# Designing a minibinder against the response regulator PhoB

The target is PhoB from Cryptosporangium, an OmpR-family response regulator of the phosphate regulon; the sequence may cover just one domain. The binder is a 72-residue helical miniprotein.

Target sequence: MITVLIGENVPDLAFGLGLLFTRAGYRTRTTITGDATLASARDDAPDLIVMNPRLPGIDGFDICRRLRAGPATARLPIIMLSVRHQPAEVTAAHAAGADDYIGKPYDNHDLLARAEKLLHRSTPTRETPDFP

Starting binder: MELTIEEIREIADEKLDEYLEEYGNSPELEKIAKDQLDSIKNSEDNEDALSYAFQLFGTIKERIEKFQEEKQ

The predicted pose of the binder on its target:
């Protein structure tokens, strides 16, 4: 069973994310601080992390860097969901190791599609678009 | 969850009115509300609409919290 770790301290957002992924057939775990998110990912590695980069405690960018530094968690897919989505934040997220950075509000079906794409890359078929 | 899509939309409208009354109106909150109310309106079932409604409530709350943090 695929497990999604949801790092979100705003209760209504955490509930909405939990409902979205549970309905799609995933198991979910929810944490509300950066410290809890990092600990949960290390103690029982999920298949995907979806998190607010601005959690209380350790921020999401630092969580990404720490997970990428650990061999057991270095390849975990990470999506950040943020009310801030300017190019500088997107660049910083990717530099820290996030696989995607999505602005709030987001489309639920788009989020699921992005999550599925990352989850399928453990057995990749074709990932690079054809460009000249 | 047994609410109809119409009941979910009404709850979302009432909740939005509460936030706008308490925290004032801003272009950012209006855009968030409009985008998410459209998503609720176009939802195909109660649970999808509920997920969007909770996204609306949570995004507004987070936006307000960030605004209050910046004022300190």
């Amino acid at each position: 069973m695929i497990t999604v770790l949801i790092g979100e301290n705003v209760p209504d957002l955490a509930f909405g994310l939990g409902l979205l992924f549970t309905r799609a057939g995933y198991r979910t775990r929810t944490t509300i601080t950066g410290d809890a998110t990092l600990a949960s990912a290390r103690d029982d590695a999920p298949d995907l992390i979806v998190m607010n980069p601005r959690l209380p405690g350790i921020d999401g960018f630092d969580i990404c860097r720490r997970l990428r530094a650990g061999p057991a968690t270095a390849r975990l897919p990470i999506i950040m969901l943020s009310v801030r989505h300017q190019p500088a934040e997107v660049t910083a997220a990717h530099a820290a190791g996030a696989d995607d950075y999505i602005g709030k509000p987001y489309d639920n079906h788009d989020l699921l599609a992005r999550a599925e794409k990352l989850l399928h890359r453990s057995t990749p078929t074709r990932e690079t678009p054809d460009f000249p | 969850m047994e609410l109809t899509i119409e009941e979910i939309r009404e709850i979302a409208d009432e909740k939005l009115d509460e936030y706008l009354e308490e925290y004032g109106n801003s272009p950012e909150l209006e855009k968030i509300a409009k985008d998410q109310l459209d998503s609720i309106k176009n939802s195909e079932d109660n649970e999808d609409a509920l997920s969007y409604a909770f996204q609306l409530f949570g995004t507004i709350k987070e936006r307000i919290e960030k605004f209050q943090e910046e004022k300190q």

The site combines a helical face of the target (D12, L13, F15, G16, L19, L20, R23) with loops carrying R54, V83, R84 and K104 to D107, followed by N108 and H109. The starting binder meets it mainly through helix 3.

All structures and binding outcomes here are computed predictions, not measurements. Each round makes one or more swaps in the template, the best design so far.

## 1. Positions 52 and 58

The swaps are Y to F at position 52 and G to L at position 58. Y52 rests against the target's D107 and N108 and hydrogen-bonds to them, while G58 only grazes its V10, D12 and L13.

This binder is predicted to bind far more weakly than the template, and it cannot be placed with confidence. Losing the hydroxyl may matter, or leucine may be too bulky where the helix passes so close. Neither swap is kept.

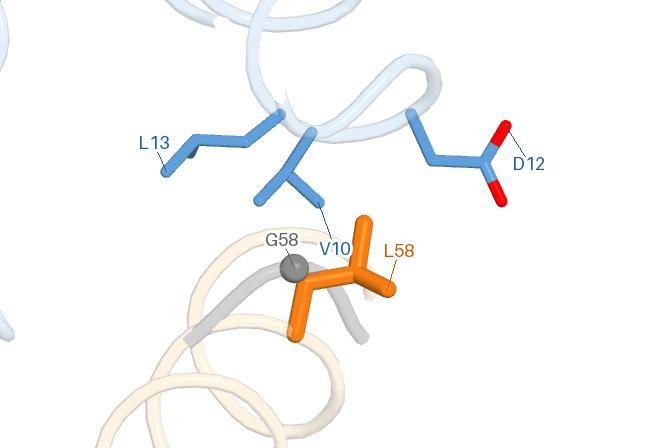
G to L at position 58 near the target's V10, D12 and L13, with the old side chain gray, the new one orange and target residues blue. Only one of the repeated predictions is pictured each time, with dashes for its possible hydrogen bonds; only those that persist from model to model count as bonds in the text.

## 2. Positions 45 and 50

This round makes D to Y at position 45 and L to F at position 50. Loop residue D45 forms a salt bridge with the target's R23, and L50 leans on its L19.

Predicted affinity drops sharply, and no reliable pose emerges. Tyrosine cannot replace the charge pairing, and phenylalanine may crowd the helical face, but the effects cannot be separated. The template stands.

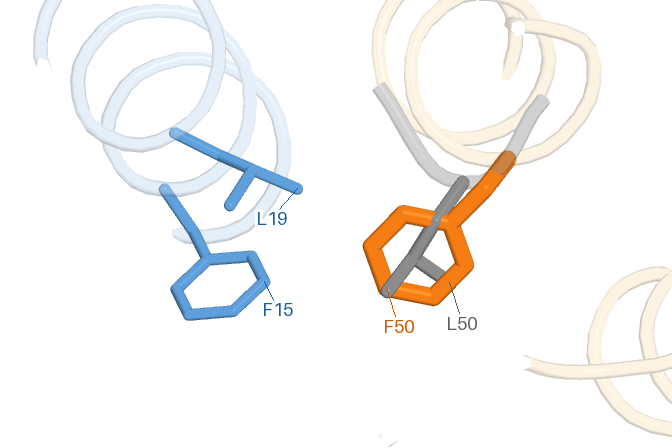
L to F at position 50, with the target's F15 and L19.

## 3. Position 54

The swap is F to Y at position 54, where the helix 3 ring lies against the target's D12 and F15.

The result is likely a better binder, by prediction, and becomes the template. Y54 touches the same residues, so the contacts do not explain the gain. A hydroxyl may simply suit this partly polar patch.

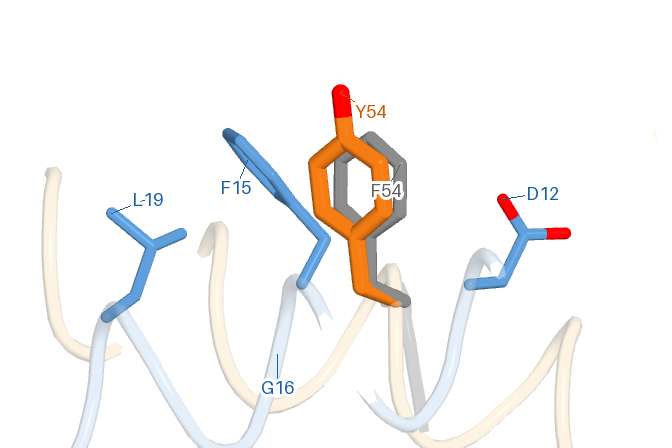
F to Y at position 54, with the target's D12, F15, G16 and L19.

## 4. Positions 36 and 51

The swaps are Q to T at position 36 and S to A at position 51. Q36, in helix 2, touches the target's P105. S51 hydrogen-bonds to the target's N108 and G16 backbone.

Together they increase predicted affinity and are carried forward. T36 makes no lasting contact, A51 nestles against the target's L20, and the binder's Y54 now reaches G16. Alanine plausibly suits this snug, nonpolar spot, although neither swap is tested alone.

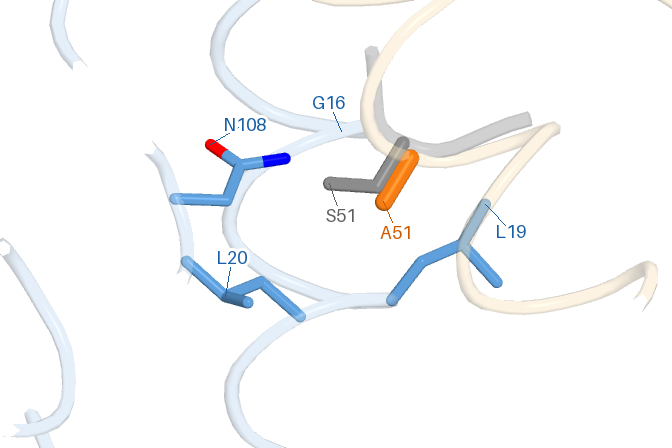
S to A at position 51, with the target's G16, L19, L20 and N108.

## 5. Positions 47, 48 and 54

This round makes E to T at position 47, D to T at position 48 and Y to F at position 54. E47 and D48 lie against the target's R23, and D48 hydrogen-bonds to its H109. Y54 covers the target's D12, F15, G16 and L19.

The modelled binder holds the target much less firmly and is set aside. T47 touches L19 and R23, T48 loses the H109 bond, and F54 loses G16. Undoing round 3 probably contributes, as may removing negative charge beside an arginine.

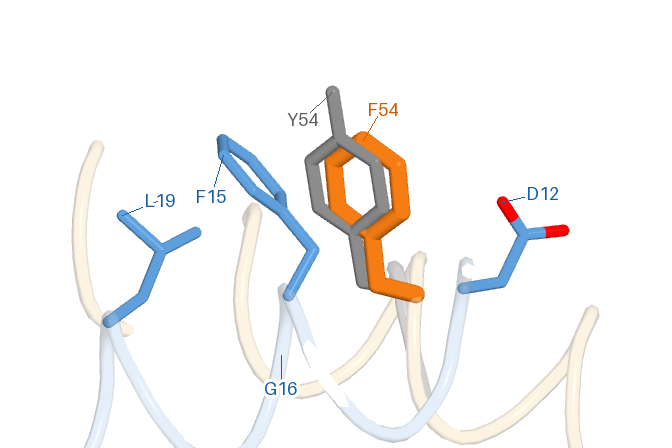
Y to F at position 54, with the target's D12, F15, G16 and L19.

## 6. Position 48

The swap is D to E at position 48. D48 contacts the target's R23 and hydrogen-bonds to its H109.

The variant is predicted to bind worse, so D48 stays. E48 keeps these interactions and even adds a salt bridge to R23, leaving the loss unexplained by its contacts.

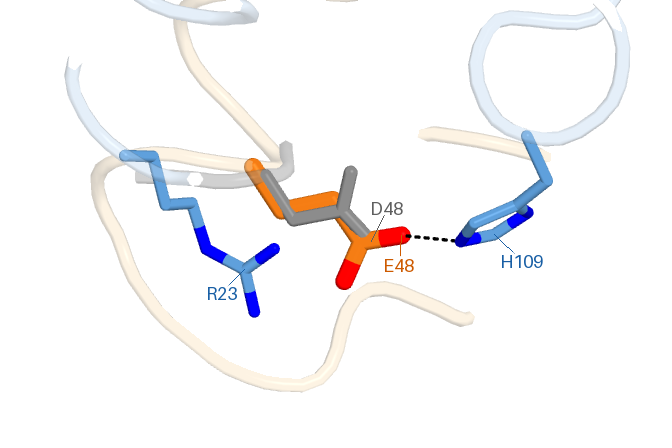
D to E at position 48, with the target's R23 and H109.

## 7. Position 33

The swap is A to L at position 33, a helix 2 residue with no lasting target contact.

This binder is expected to bind far more weakly and is dropped. L33 does not reach the target either, yet the interface shifts. The binder's K15 and Y19 gain the target's D12, while binder I32 leaves P105 and binder E44 and D48 leave R23. The larger side chain may disturb how the binder's helices fit together.

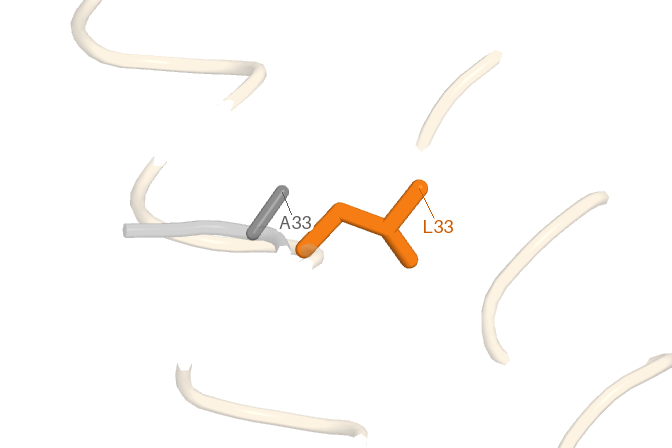
A to L at position 33, with the old binder laid onto the new pose and no target residue close enough to draw.

## 8. Positions 52, 55 and 63

The swaps are Y to K at position 52, Q to N at position 55 and R to Q at position 63. Y52 hydrogen-bonds to the target's N108 backbone. Q55 touches the target's L13 and bonds to its N108 and Y106 backbone. R63 touches the target's V83 and bonds to its K104 backbone.

Computed affinity is greatly reduced, with no trustworthy pose, and the template stands. Backbone hydrogen bonds demand exact reach, which these replacements may lack, but no single swap can be blamed.

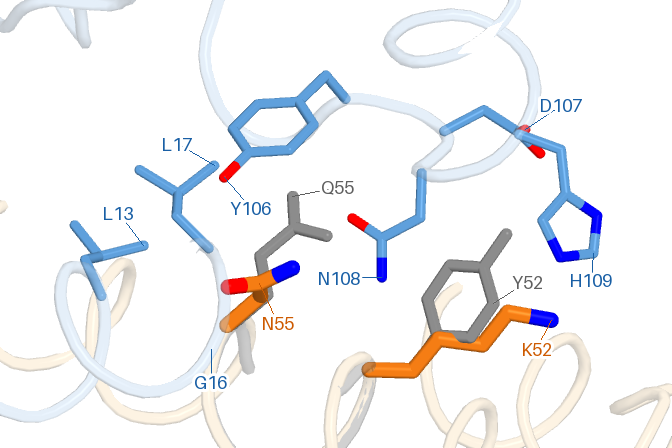
Q to N at position 55 and Y to K at position 52, laid onto the earlier design's pose, with the target's L13, G16, L17, Y106, D107, N108 and H109.

## 9. Position 66

The swap is K to I at position 66. K66, late in helix 3, touches the target's V83 and R84, placing its positive charge near that arginine.

The prediction is a better binder, which becomes the template. I66 sits against the target's R54 and V83, and the binder's R63 gains a hydrogen bond to the V83 backbone. Isoleucine probably relieves repulsion while offering a nonpolar surface to the valine.

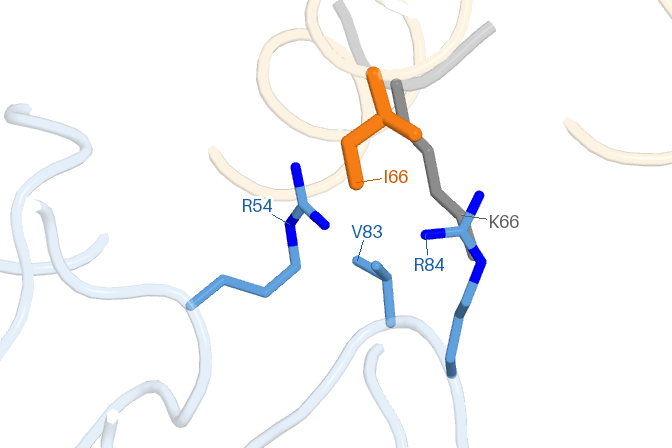
K to I at position 66, with the target's R54, V83 and R84.

## 10. Position 29

The swap is L to S at position 29, in helix 2 and without steady target contact.

The change greatly decreases predicted affinity and is not kept. S29 also stays clear of the target, but contacts rearrange around the target's L19 and R23, and the binder's Y54 loses G16. Leucine may be needed to support the binder's own fold.

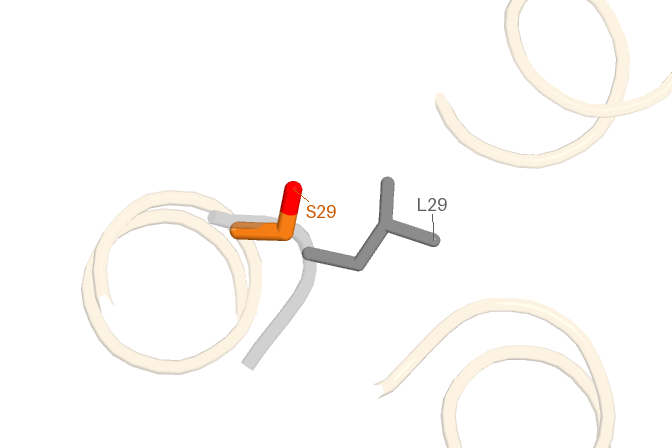
L to S at position 29, with the old binder laid onto the new pose and no target residue close enough to draw.

## 11. Positions 32, 48 and 55

This round makes I to E at position 32, D to E at position 48 and Q to M at position 55. I32 rests on the target's P105, and D48 meets its R23 and H109. Q55 touches the target's L13, P105 and Y106 and hydrogen-bonds to Y106 and N108.

In the model, the binder holds the target far less firmly, so the template stands. E32 leaves P105 and E48 keeps only H109. M55 still touches P105 and Y106 but makes no hydrogen bonds. Losing glutamine's bonds and isoleucine's nonpolar contact could each contribute.

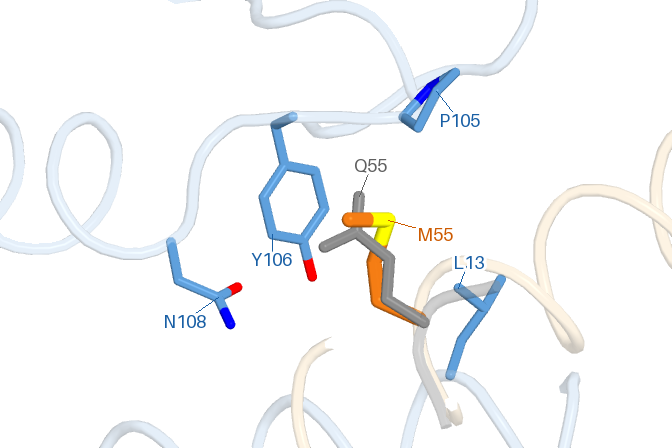
Q to M at position 55, with the target's L13, P105, Y106 and N108.

## 12. Positions 1, 17 and 39

The swaps are M to S at position 1, D to K at position 17 and S to K at position 39. None of the old residues steadily touches the target.

The variant is predicted to bind better, and all the swaps are carried forward. S1 and K17 stay off the interface, while K39 forms a salt bridge from helix 2 to the target's D107. That pairing is a plausible cause, though it is not isolated.

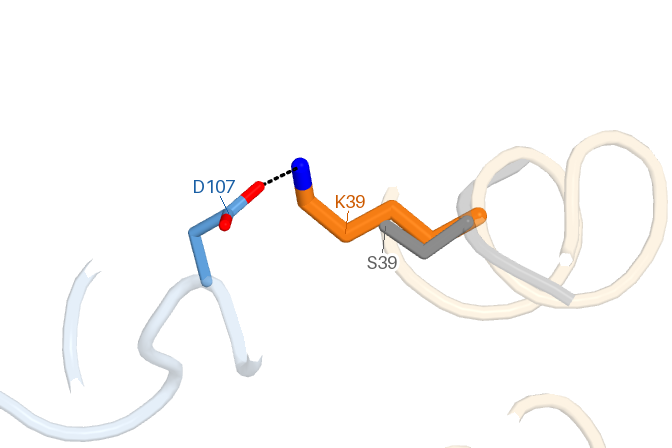
S to K at position 39, with the target's D107.

## 13. Position 33

The swap is A to L at position 33, now on the updated template. A33 still has no lasting target contact.

This binder is predicted to bind more weakly, and A33 stays. L33 remains off the interface, but the binder's Y54 loses the target's G16 and L19, and binder R63 loses its bond to the V83 backbone. As in round 7, an indirect effect of added bulk seems likely.

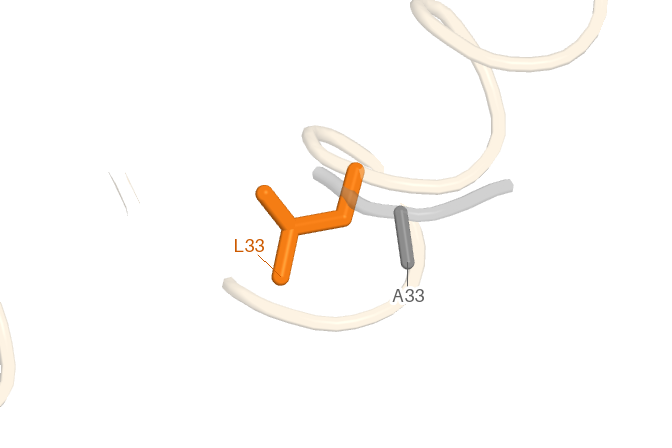
A to L at position 33, with no target residue close enough to draw.

## 14. Position 59

The swap is T to V at position 59, where T59 lies against the target's K104.

Predicted affinity is essentially unchanged, and T59 is retained. V59 touches K104 and also P105. The similar shape apparently suffices, suggesting the hydroxyl adds little.

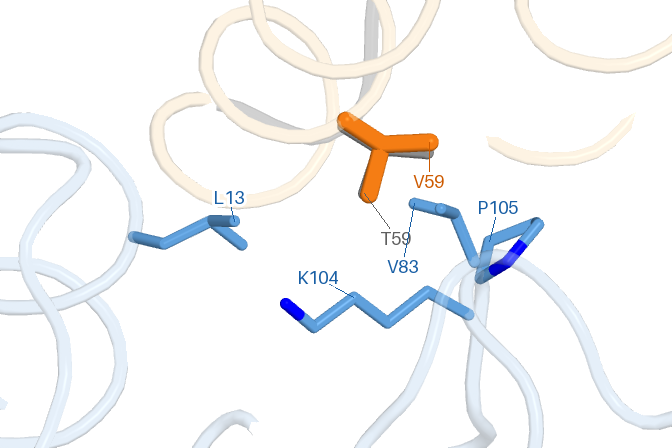
T to V at position 59, with the target's L13, V83, K104 and P105.

## 15. Positions 22, 57 and 59

The swaps are E to K at position 22, F to L at position 57 and T to V at position 59. E22, in helix 1, is off the interface, F57 touches the target's D12, and T59 its K104.

The prediction puts this binder on par with the template, which stands. K22 makes no contact, L57 still meets D12, and V59 again adds P105. An aromatic ring seems unnecessary at position 57.

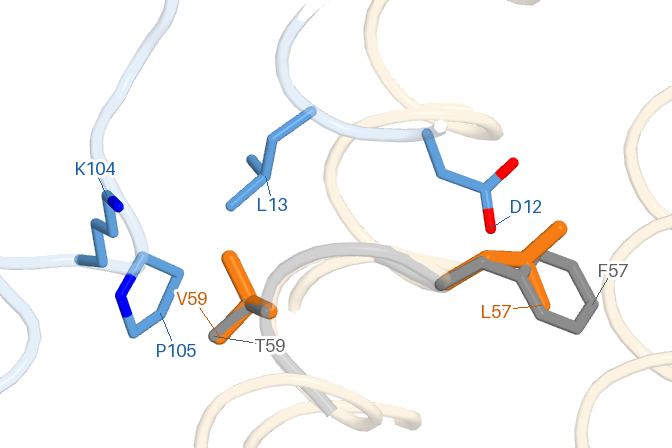
T to V at position 59 and F to L at position 57, with the target's D12, L13, K104 and P105.

## 16. Position 48

The swap is D to E at position 48, on the current template. D48 still contacts the target's R23 and hydrogen-bonds to its H109.

The change leaves predicted affinity about the same and is not adopted. E48 keeps the H109 bond but leaves R23. The contrast with round 6 suggests that its effect depends on the surrounding design.

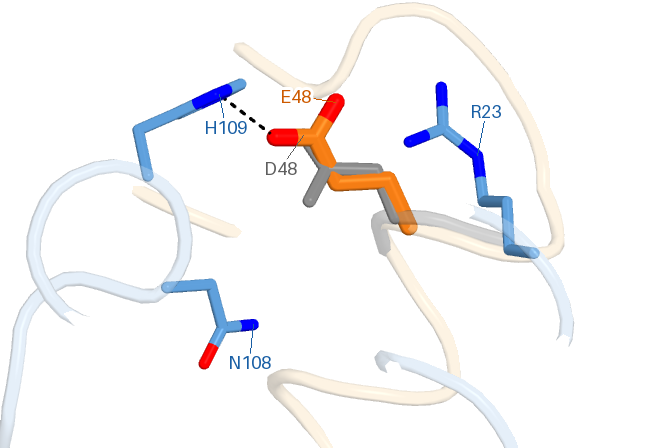
D to E at position 48, with the target's R23, N108 and H109.

## The best design

The best design comes from round 12 and carries the swaps of rounds 3, 4, 9 and 12. It is predicted to bind far better than the starting binder, with a confidently modelled interface.

Final binder: SELTIEEIREIADEKLKEYLEEYGNSPELEKIAKDTLDKIKNSEDNEDALAYAYQLFGTIKERIEIFQEEKQ

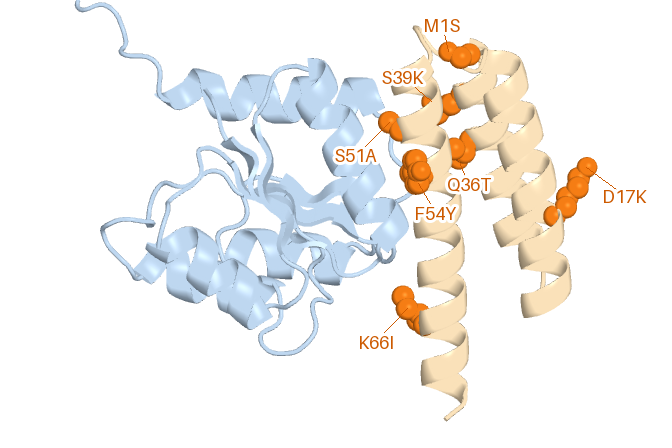
The whole final complex, with the target pale blue, the binder pale orange and side chains that differ from the start as orange spheres.

## What this target wants

The predictions favor a helix laid closely along the site. The binder's Y54, preferred over phenylalanine, covers the target's D12, F15, G16 and L19, with small A51 against L20. At position 66, isoleucine is favored over a lysine near the target's arginines. Binder Y52, Q55 and R63 hydrogen-bond to the target's backbone, and I32 rests on its P105. Every variant changing these four fares much worse, though always with several swaps at once.

Complementary charges surround this center in the model. Binder E44 and D45 pair with the target's R23, K39 with D107, K61 with D12, E62 with R54 and K104, E69 with R54, and E70 with R84. Binder D48 bonds to the target's H109, and glutamate there brings no gain.

Positions 57 and 59 appear to tolerate similar nonpolar residues. The predictions argue against enlarging A33 or trading L29 for serine, even though neither touches the target, and more tentatively against adding bulk at G58 or removing acids near the target's R23.